# Refining an antibody Fv against a winged helix protein

The target is a winged helix DNA-binding domain-containing protein from Lachnospiraceae.

Target sequence: MEIHSIPEAFQTKLRLAILSSLLTGKKSFRELKEITSSTDGNLGAQIKKLDELGYVEIEKAFVNNKPQTTCDITAFGREQFKEYVEMLEKLLKPKN

Starting Fv, with VH and VL each numbered sequentially: VH: EVQLVESGGGLVQPGGSLRLSCAASGYDITKPFMNWVRQAPGKGLEWMGWIFALASKSIYADSVKGRFTFSLDTSKSTAYLQMNSLRAEDTAVYYCARGRHSYRTQYWGQGTLVTVSS VL: DIQMTQSPSSLSASVGDRVTITCKASQNIYSSLAWYQQKPGKAPKALIYSADRLQSGVPYRFSGSGSGTDFTLTISSLQPEDFATYYCQQSYSSLPTFGQGTKVEIK

The predicted pose of the binder on its target:
Amino acid sequence: MEIHSIPEAFQTKLRLAILSSLLTGKKSFRELKEITSSTDGNLGAQIKKLDELGYVEIEKAFVNNKPQTTCDITAFGREQFKEYVEMLEKLLKPKN
Amino acid sequence: EVQLVESGGGLVQPGGSLRLSCAASGYDITKPFMNWVRQAPGKGLEWMGWIFALASKSIYADSVKGRFTFSLDTSKSTAYLQMNSLRAEDTAVYYCARGRHSYRTQYWGQGTLVTVSS
Amino acid sequence: DIQMTQSPSSLSASVGDRVTITCKASQNIYSSLAWYQQKPGKAPKALIYSADRLQSGVPYRFSGSGSGTDFTLTISSLQPEDFATYYCQQSYSSLPTFGQGTKVEIK
């Protein structure tokens, strides 16, 4: 992964916040909204895009007779996040 | 409706090569992932790897790395598994499998048998 | 690699029994676990994803639970059509792995 070819999934602050928050397990839409301090519309659009790109999974179900959306990072998303972090680490190392 | 149909299986000698096809319909093969899974007779499932066209990326299990190659032909909506340097332990039913995400495999083909025997 | 260990490797049960199959991961995989059913001569069928989410079209007698390293598939009332081999699979890493399988036989 090179700095000039960063995948679309990492190109916004909100997408990075979503992906990083999911590294420790799946989260509800409400939890993600709280963590990212985003609006319902913007958050919904971003998790939908990340799902289309293969980085997250979205589950919509009823829990206690209420609709609940949960989101989880995929193993592809974890792999890509690891590659992104490794790219940033290379940029911090001084050239000899 | 998503359908996956494997083909190209058969009998091959050790050291030989074979190419399997996975014809896809009802979904865009350029979307996220195609998995390859095999099952030796009387044994469990073995994940062999996946290909993701959007990222131009493939991941292979150690058991097949260097011998097997995944590819896609988007114009034919077909994924391919090229198998080289085949061994007796490669004898298995080979499945292509897909879901919305790389390892959650909702849709499976019927499987195609590869027998590696002299 | 993340190793997935199922137990038991096989079991026999009667129609109507509650059946429990366990799956243990060699490291924390959070809830990134799926369950599959495979009948002889057929491709596997997805049952459960994300540890506890029922796949569309799967009967409600199937349920999944657990997180971290210890996971369970439960069939609340075994039916004749549930004769099959069941596999867990971790989807946490870019190298997914299956458990060795659990064969369920109807008495």

All structures and binding effects described here are computed, not measured.

## Step 1

VH phenylalanine 52 changes to histidine, VH tyrosine 103 to asparagine and VL serine 91 to leucine. Both aromatics pack against target Phe76, Tyr103 also hydrogen-bonds to its backbone, and Ser91 grazes Ala75.

Adding these substitutions should leave binding about the same, so the starting Fv remains the working design. His52 gains a hydrogen bond to the target Leu53 backbone while Asn103 loses Phe76, effects that may cancel.

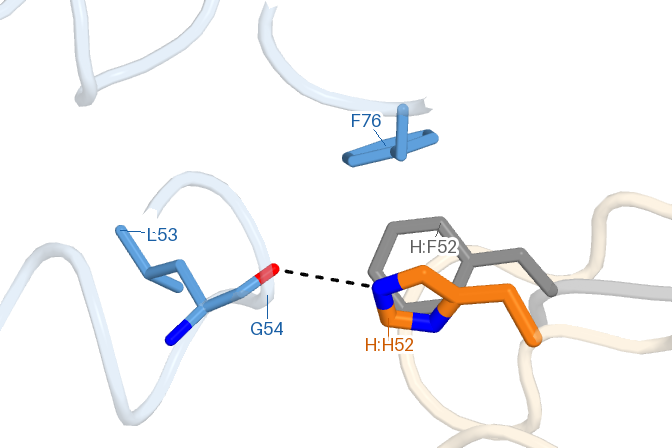
VH phenylalanine 52 (gray) to histidine (orange), with target Leu53, Gly54 and Phe76 (blue). Here and below, any dashes link polar atoms that lie close in one sampled model; a bond that most other predictions lack is treated as absent in the text.

## Step 2

VL serine 94, which rests against target Glu79, changes to histidine.

Set against the working design, this variant is a roughly equivalent binder in prediction and is dropped. His94 hydrogen-bonds to Glu79, perhaps gaining little over the water it displaces.

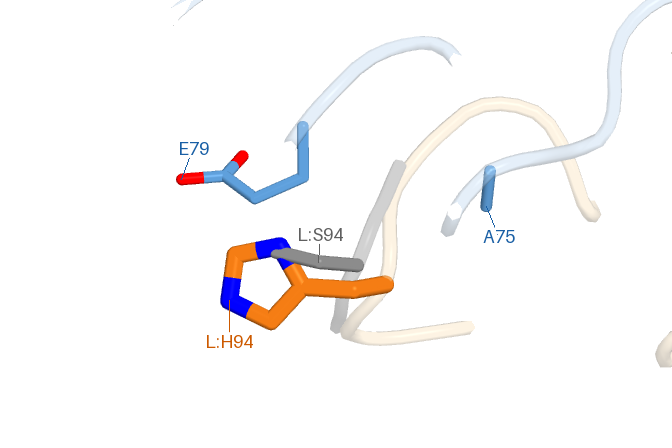
VL serine 94 to histidine, with target Ala75 and Glu79.

## Step 3

VL serine 94, beside target Glu79, now changes to aspartate.

After this substitution, the Fv likely binds as before, and serine stays. Asp94 puts negative charge near Glu79 without evident penalty, suggesting a tolerant position.

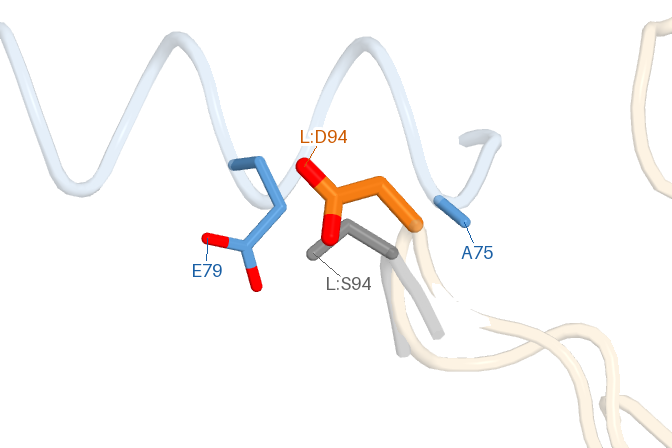
VL serine 94 to aspartate, with target Ala75 and Glu79.

## Step 4

VH phenylalanine 52 changes to histidine, VL serine 32 to lysine and VL serine 94 to asparagine. The originals contact target Phe76, Asp72 (faintly) and Glu79, respectively.

Predicted affinity improves, making this the working design. Lys32 forms a salt bridge with target Asp72 and hydrogen-bonds to the Ile73 backbone, despite nearby Arg78. His52 again bonds to the target Leu53 backbone, and Asn94 packs against Glu79. The charge pair is a plausible cause, though it is not tested alone.

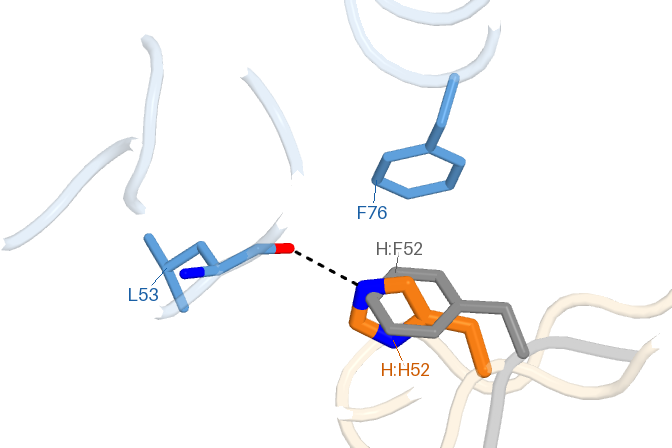
VH phenylalanine 52 to histidine, with target Leu53 and Phe76.

## Step 5

VH histidine 101 changes to asparagine, VL lysine 32 to serine and VL asparagine 94 to serine. His101 hydrogen-bonds to target Asp51, Lys32 pairs with Asp72, and Asn94 touches Glu79.

Computed binding deteriorates, and the working design stands. All the replacements make only glancing contact, so the lost polar bonds probably matter.

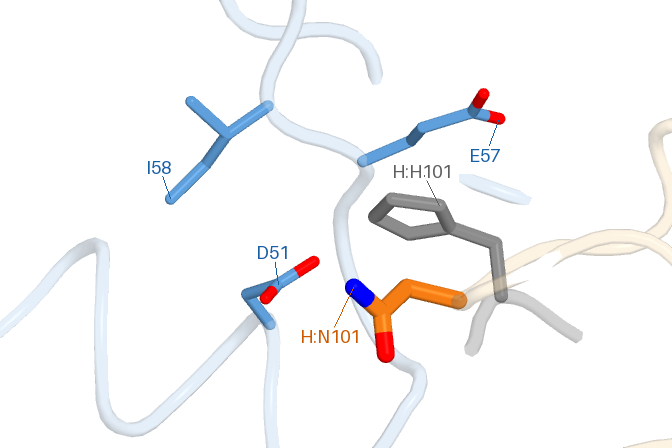
VH histidine 101 to asparagine, with target Asp51, Glu57 and Ile58.

## Step 6

VH phenylalanine 33 changes to glutamine, VL arginine 53 to glycine and VL serine 91 to asparagine. Phe33 covers target Gly54 and Phe76, Arg53 pairs with Glu59, and Ser91 brushes Ala75.

The modelled complex binds less tightly than the working design and is discarded. Gln33 and Gly53 make no lasting contact, and VH Trp50 leaves target Phe76. Losing aromatic packing, the salt bridge or both could explain this.

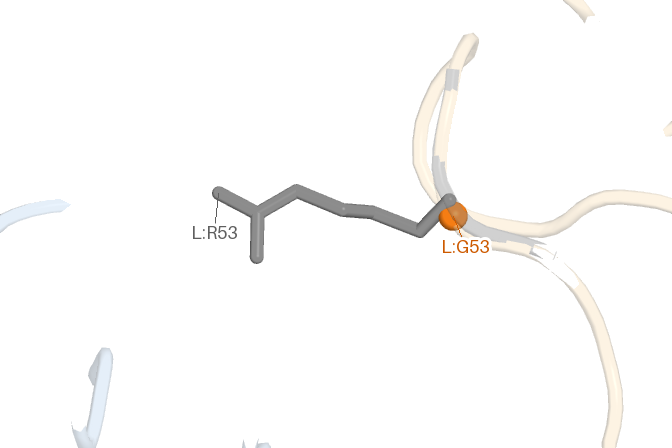
VL arginine 53 to glycine, with the old binder superposed on the new pose and no target residue close enough to draw.

## Step 7

VH tryptophan 50 and histidine 52 change to leucine, and VH tyrosine 103 to isoleucine. All contact target Phe76, and His52 also bonds to the Leu53 backbone.

Introducing these substitutions should weaken binding, so none is kept. Leu50 loses contact, Leu52 retains only packing on Phe76, and Ile103 meets Thr74. Aliphatic side chains cannot supply the former hydrogen bonds, a likely cost.

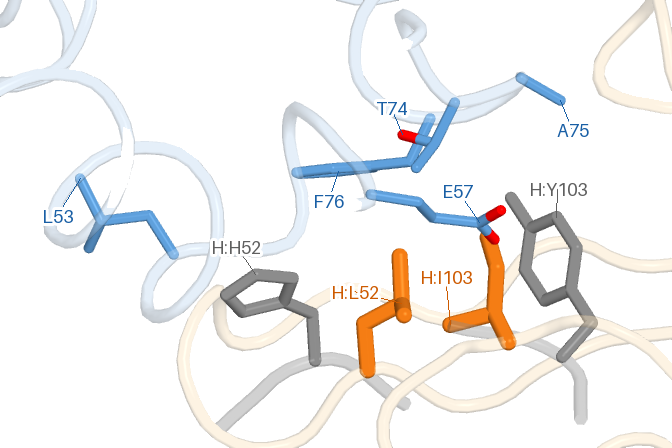
VH tyrosine 103 to isoleucine and histidine 52 to leucine, with target Leu53, Thr74, Ala75 and Phe76.

## Step 8

VL tyrosine 92 changes to tryptophan. The tyrosine packs against target Arg78 and makes a backbone hydrogen bond with it.

This variant is a stronger predicted binder and becomes the working design. Trp92 preserves both interactions, and its larger ring probably covers the arginine better. The gain comes even though VH Tyr103 loses its bond to target Phe76.

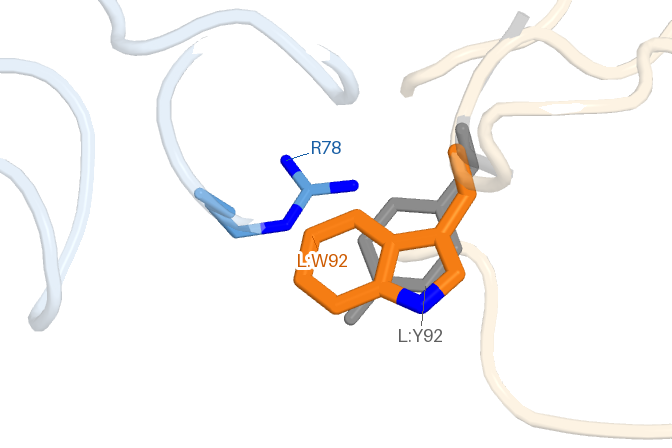
VL tyrosine 92 to tryptophan, with target Arg78.

## Step 9

VH alanine 55 changes to tyrosine, serine 102 to asparagine and tyrosine 103 to glutamine. Ala55 skims target Phe76, Ser102 skims Thr74, and Tyr103 now lacks a steady partner.

Afterwards the Fv likely binds much as before, and the working design is unchanged. VH Tyr55 packs against target Tyr55 and Phe76, and VH Gln103 against Thr74. Why this added packing brings no gain is unclear.

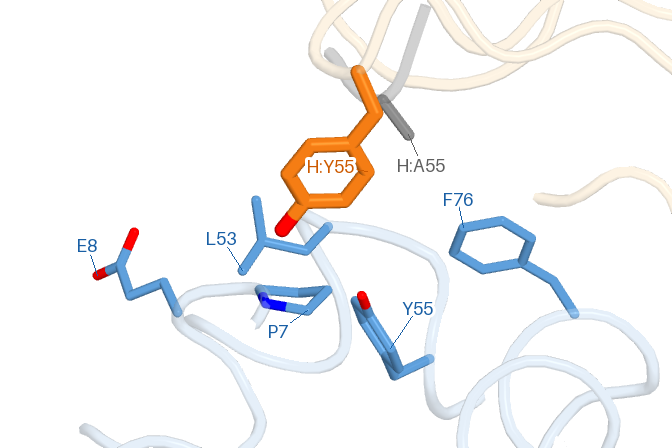
VH alanine 55 to tyrosine, with target Leu53, Tyr55 and Phe76.

## Step 10

VH proline 32 changes to arginine, serine 102 to glycine and tyrosine 103 to serine. Pro32 lies against target Leu53, while the others make little or no contact.

Computed affinity improves, and all three carry forward. Arg32 forms a salt bridge with target Asp51, neighbouring VH Lys31 pairs with Glu52, and Ser103 hydrogen-bonds to Glu57. VH His52 shifts its bond to the target Glu52 backbone. Matching this acidic patch plausibly outweighs a lost salt bridge between VH Lys57 and target Glu83.

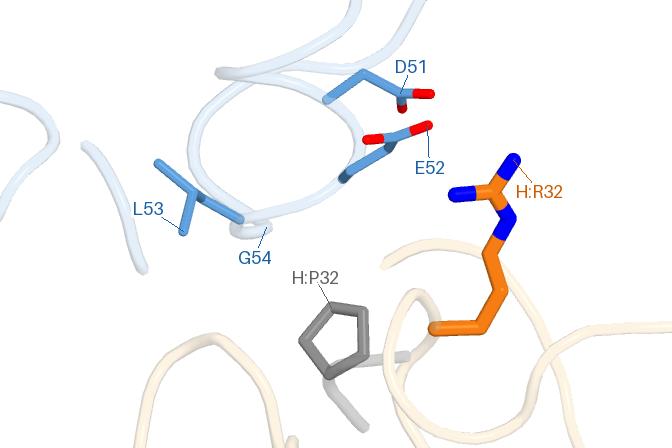
VH proline 32 to arginine, with target Asp51, Glu52 and Leu53.

## Step 11

VH alanine 53 changes to glycine, glycine 99 to leucine and histidine 101 to asparagine. Only His101 contacts the target, at Thr74 and Ala75.

Predicted binding improves, giving a new working design. The contacts do not explain it: Gly53 and Leu99 have no steady partner, Asn101 just reaches target Glu57, and VH Ser103 loses its hydrogen bond. Altered loop shape is one possibility.

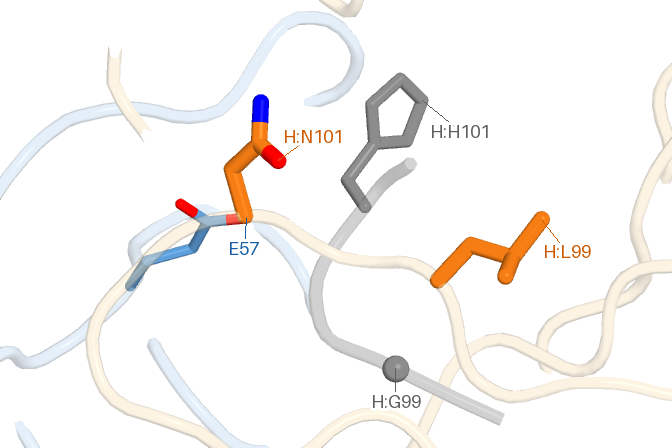
VH histidine 101 to asparagine and glycine 99 to leucine near target Glu57, with the old binder superposed on the new pose.

## Step 12

VH histidine 52 changes to phenylalanine, VH glycine 102 to serine and VL lysine 32 to serine. His52 bonds to the target Glu52 backbone, Gly102 grazes Glu57, and Lys32 pairs with Asp72.

The modelled complex binds far less tightly, and the variant is set aside. Phe52 packs against target Leu53, Gly54 and Phe76, and Ser102 bonds to Glu57. However, the salt bridges to Asp51, Glu52 and Asp72 vanish, probably the greater effect.

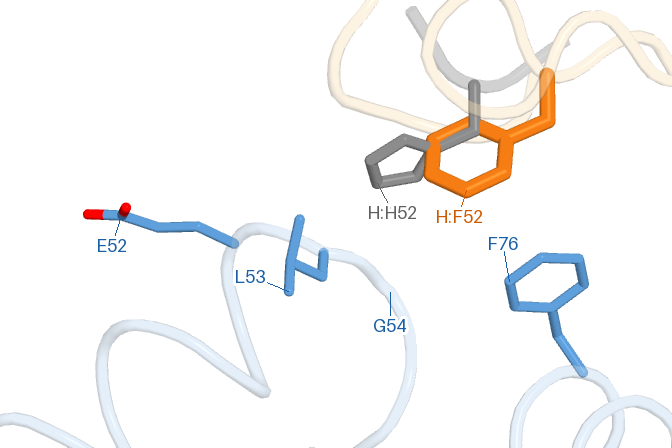
VH histidine 52 to phenylalanine, with target Glu52, Leu53, Gly54 and Phe76.

## Step 13

VH phenylalanine 33 changes to histidine, histidine 52 to isoleucine and arginine 100 to serine. Phe33 covers target Gly54 and Phe76, His52 engages Glu52 and Leu53, and Arg100 brushes Glu57.

Adding these substitutions should make binding much weaker, so the working design holds. His33 keeps the same neighbours, Ile52 makes only faint contact, and Ser100 disengages. Losing the His52 hydrogen bond may contribute, as may the more polar ring at VH 33.

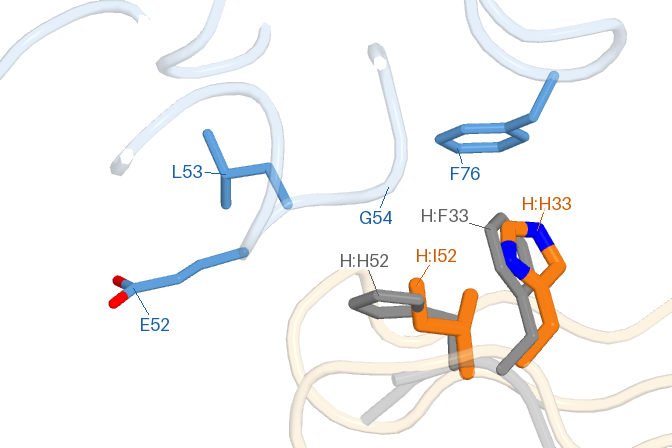
VH histidine 52 to isoleucine and phenylalanine 33 to histidine, with target Glu52, Leu53, Gly54 and Phe76.

## Step 14

VH phenylalanine 33 changes to valine, VH leucine 54 to glycine and VL lysine 32 to isoleucine. Phe33 packs against target Gly54 and Phe76, Leu54 against Glu52, and Lys32 pairs with Asp72.

This variant is a far weaker predicted binder and is not retained. Its placement on the target is too uncertain to read contacts from, but removing packing and charge together plausibly unseats it.

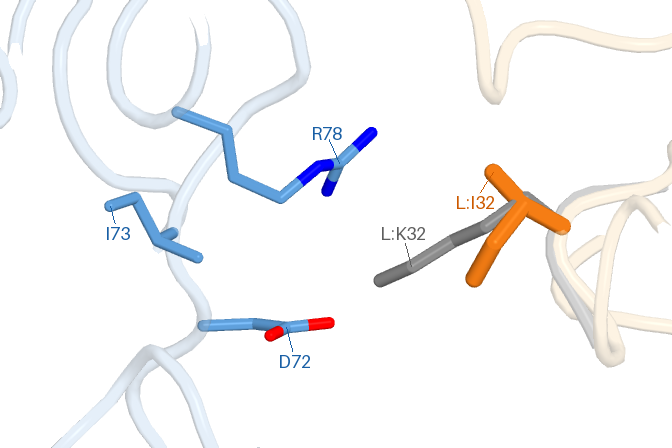
VL lysine 32 to isoleucine near target Asp72, Ile73 and Arg78, with the variant superposed on the earlier design's pose.

## Step 15

VH arginine 100 changes to lysine, VH arginine 104 to aspartate and VL asparagine 94 to glycine. The arginines skim target Glu57 and Ile58, while Asn94 bonds to the Phe76 backbone and touches Glu79.

After these substitutions, binding likely stays about level, and none is adopted. All the replacements make marginal contact, suggesting that these positions contribute little.

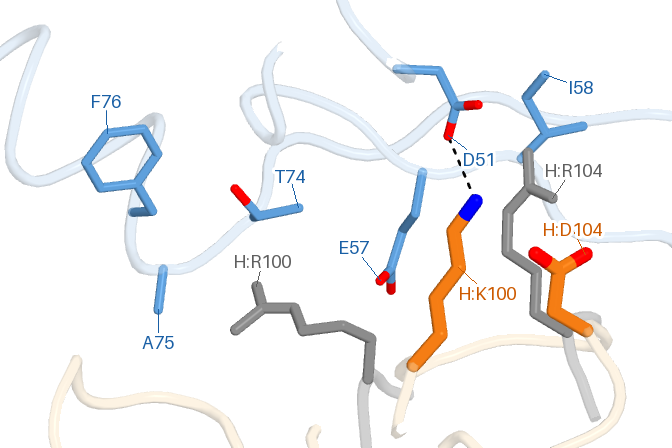
VH arginine 100 to lysine and arginine 104 to aspartate, with target Asp51, Glu57 and Ile58.

## The resulting design

The best design comes from step 11 and also carries the substitutions of steps 4, 8 and 10. It is predicted to bind far better than the starting Fv, with a confidently modelled interface.

Final sequence: VH: EVQLVESGGGLVQPGGSLRLSCAASGYDITKRFMNWVRQAPGKGLEWMGWIHGLASKSIYADSVKGRFTFSLDTSKSTAYLQMNSLRAEDTAVYYCARLRNGSRTQYWGQGTLVTVSS VL: DIQMTQSPSSLSASVGDRVTITCKASQNIYSKLAWYQQKPGKAPKALIYSADRLQSGVPYRFSGSGSGTDFTLTISSLQPEDFATYYCQQSWSNLPTFGQGTKVEIK

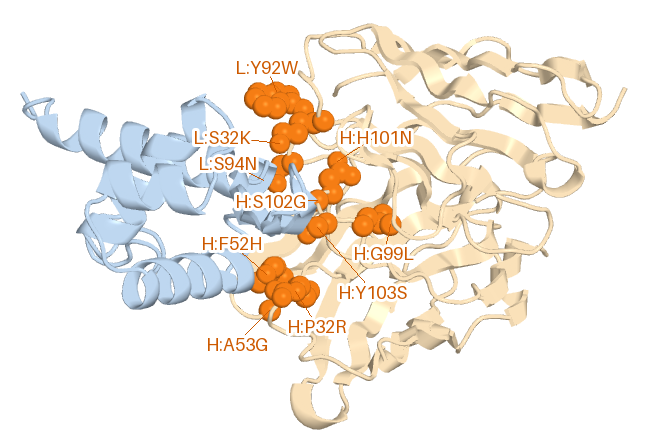
The final complex, with the target pale blue, the binder pale orange and side chains that differ from the start as orange spheres.

## What this target wants

The predictions favor positive side chains facing the target's acids: VH Arg32 at Asp51, VH Lys31 at Glu52, VL Lys32 at Asp72 and VL Arg53 at Glu59. They also favor aromatic packing, with VH Phe33 and Trp50 against target Phe76 and VL Trp92 against Arg78. At VH 52, histidine offers both packing and a hydrogen bond to the target backbone. VL 94 is tolerant, and VH 103 need not be aromatic.

Avoid removing the charge at VL 32, replacing VH Phe33 with smaller or polar residues, or making VH His52 purely hydrophobic. Every such variant is predicted to bind more weakly, although each carries other substitutions too. Only the predicted benefit of VL Trp92 is shown in isolation.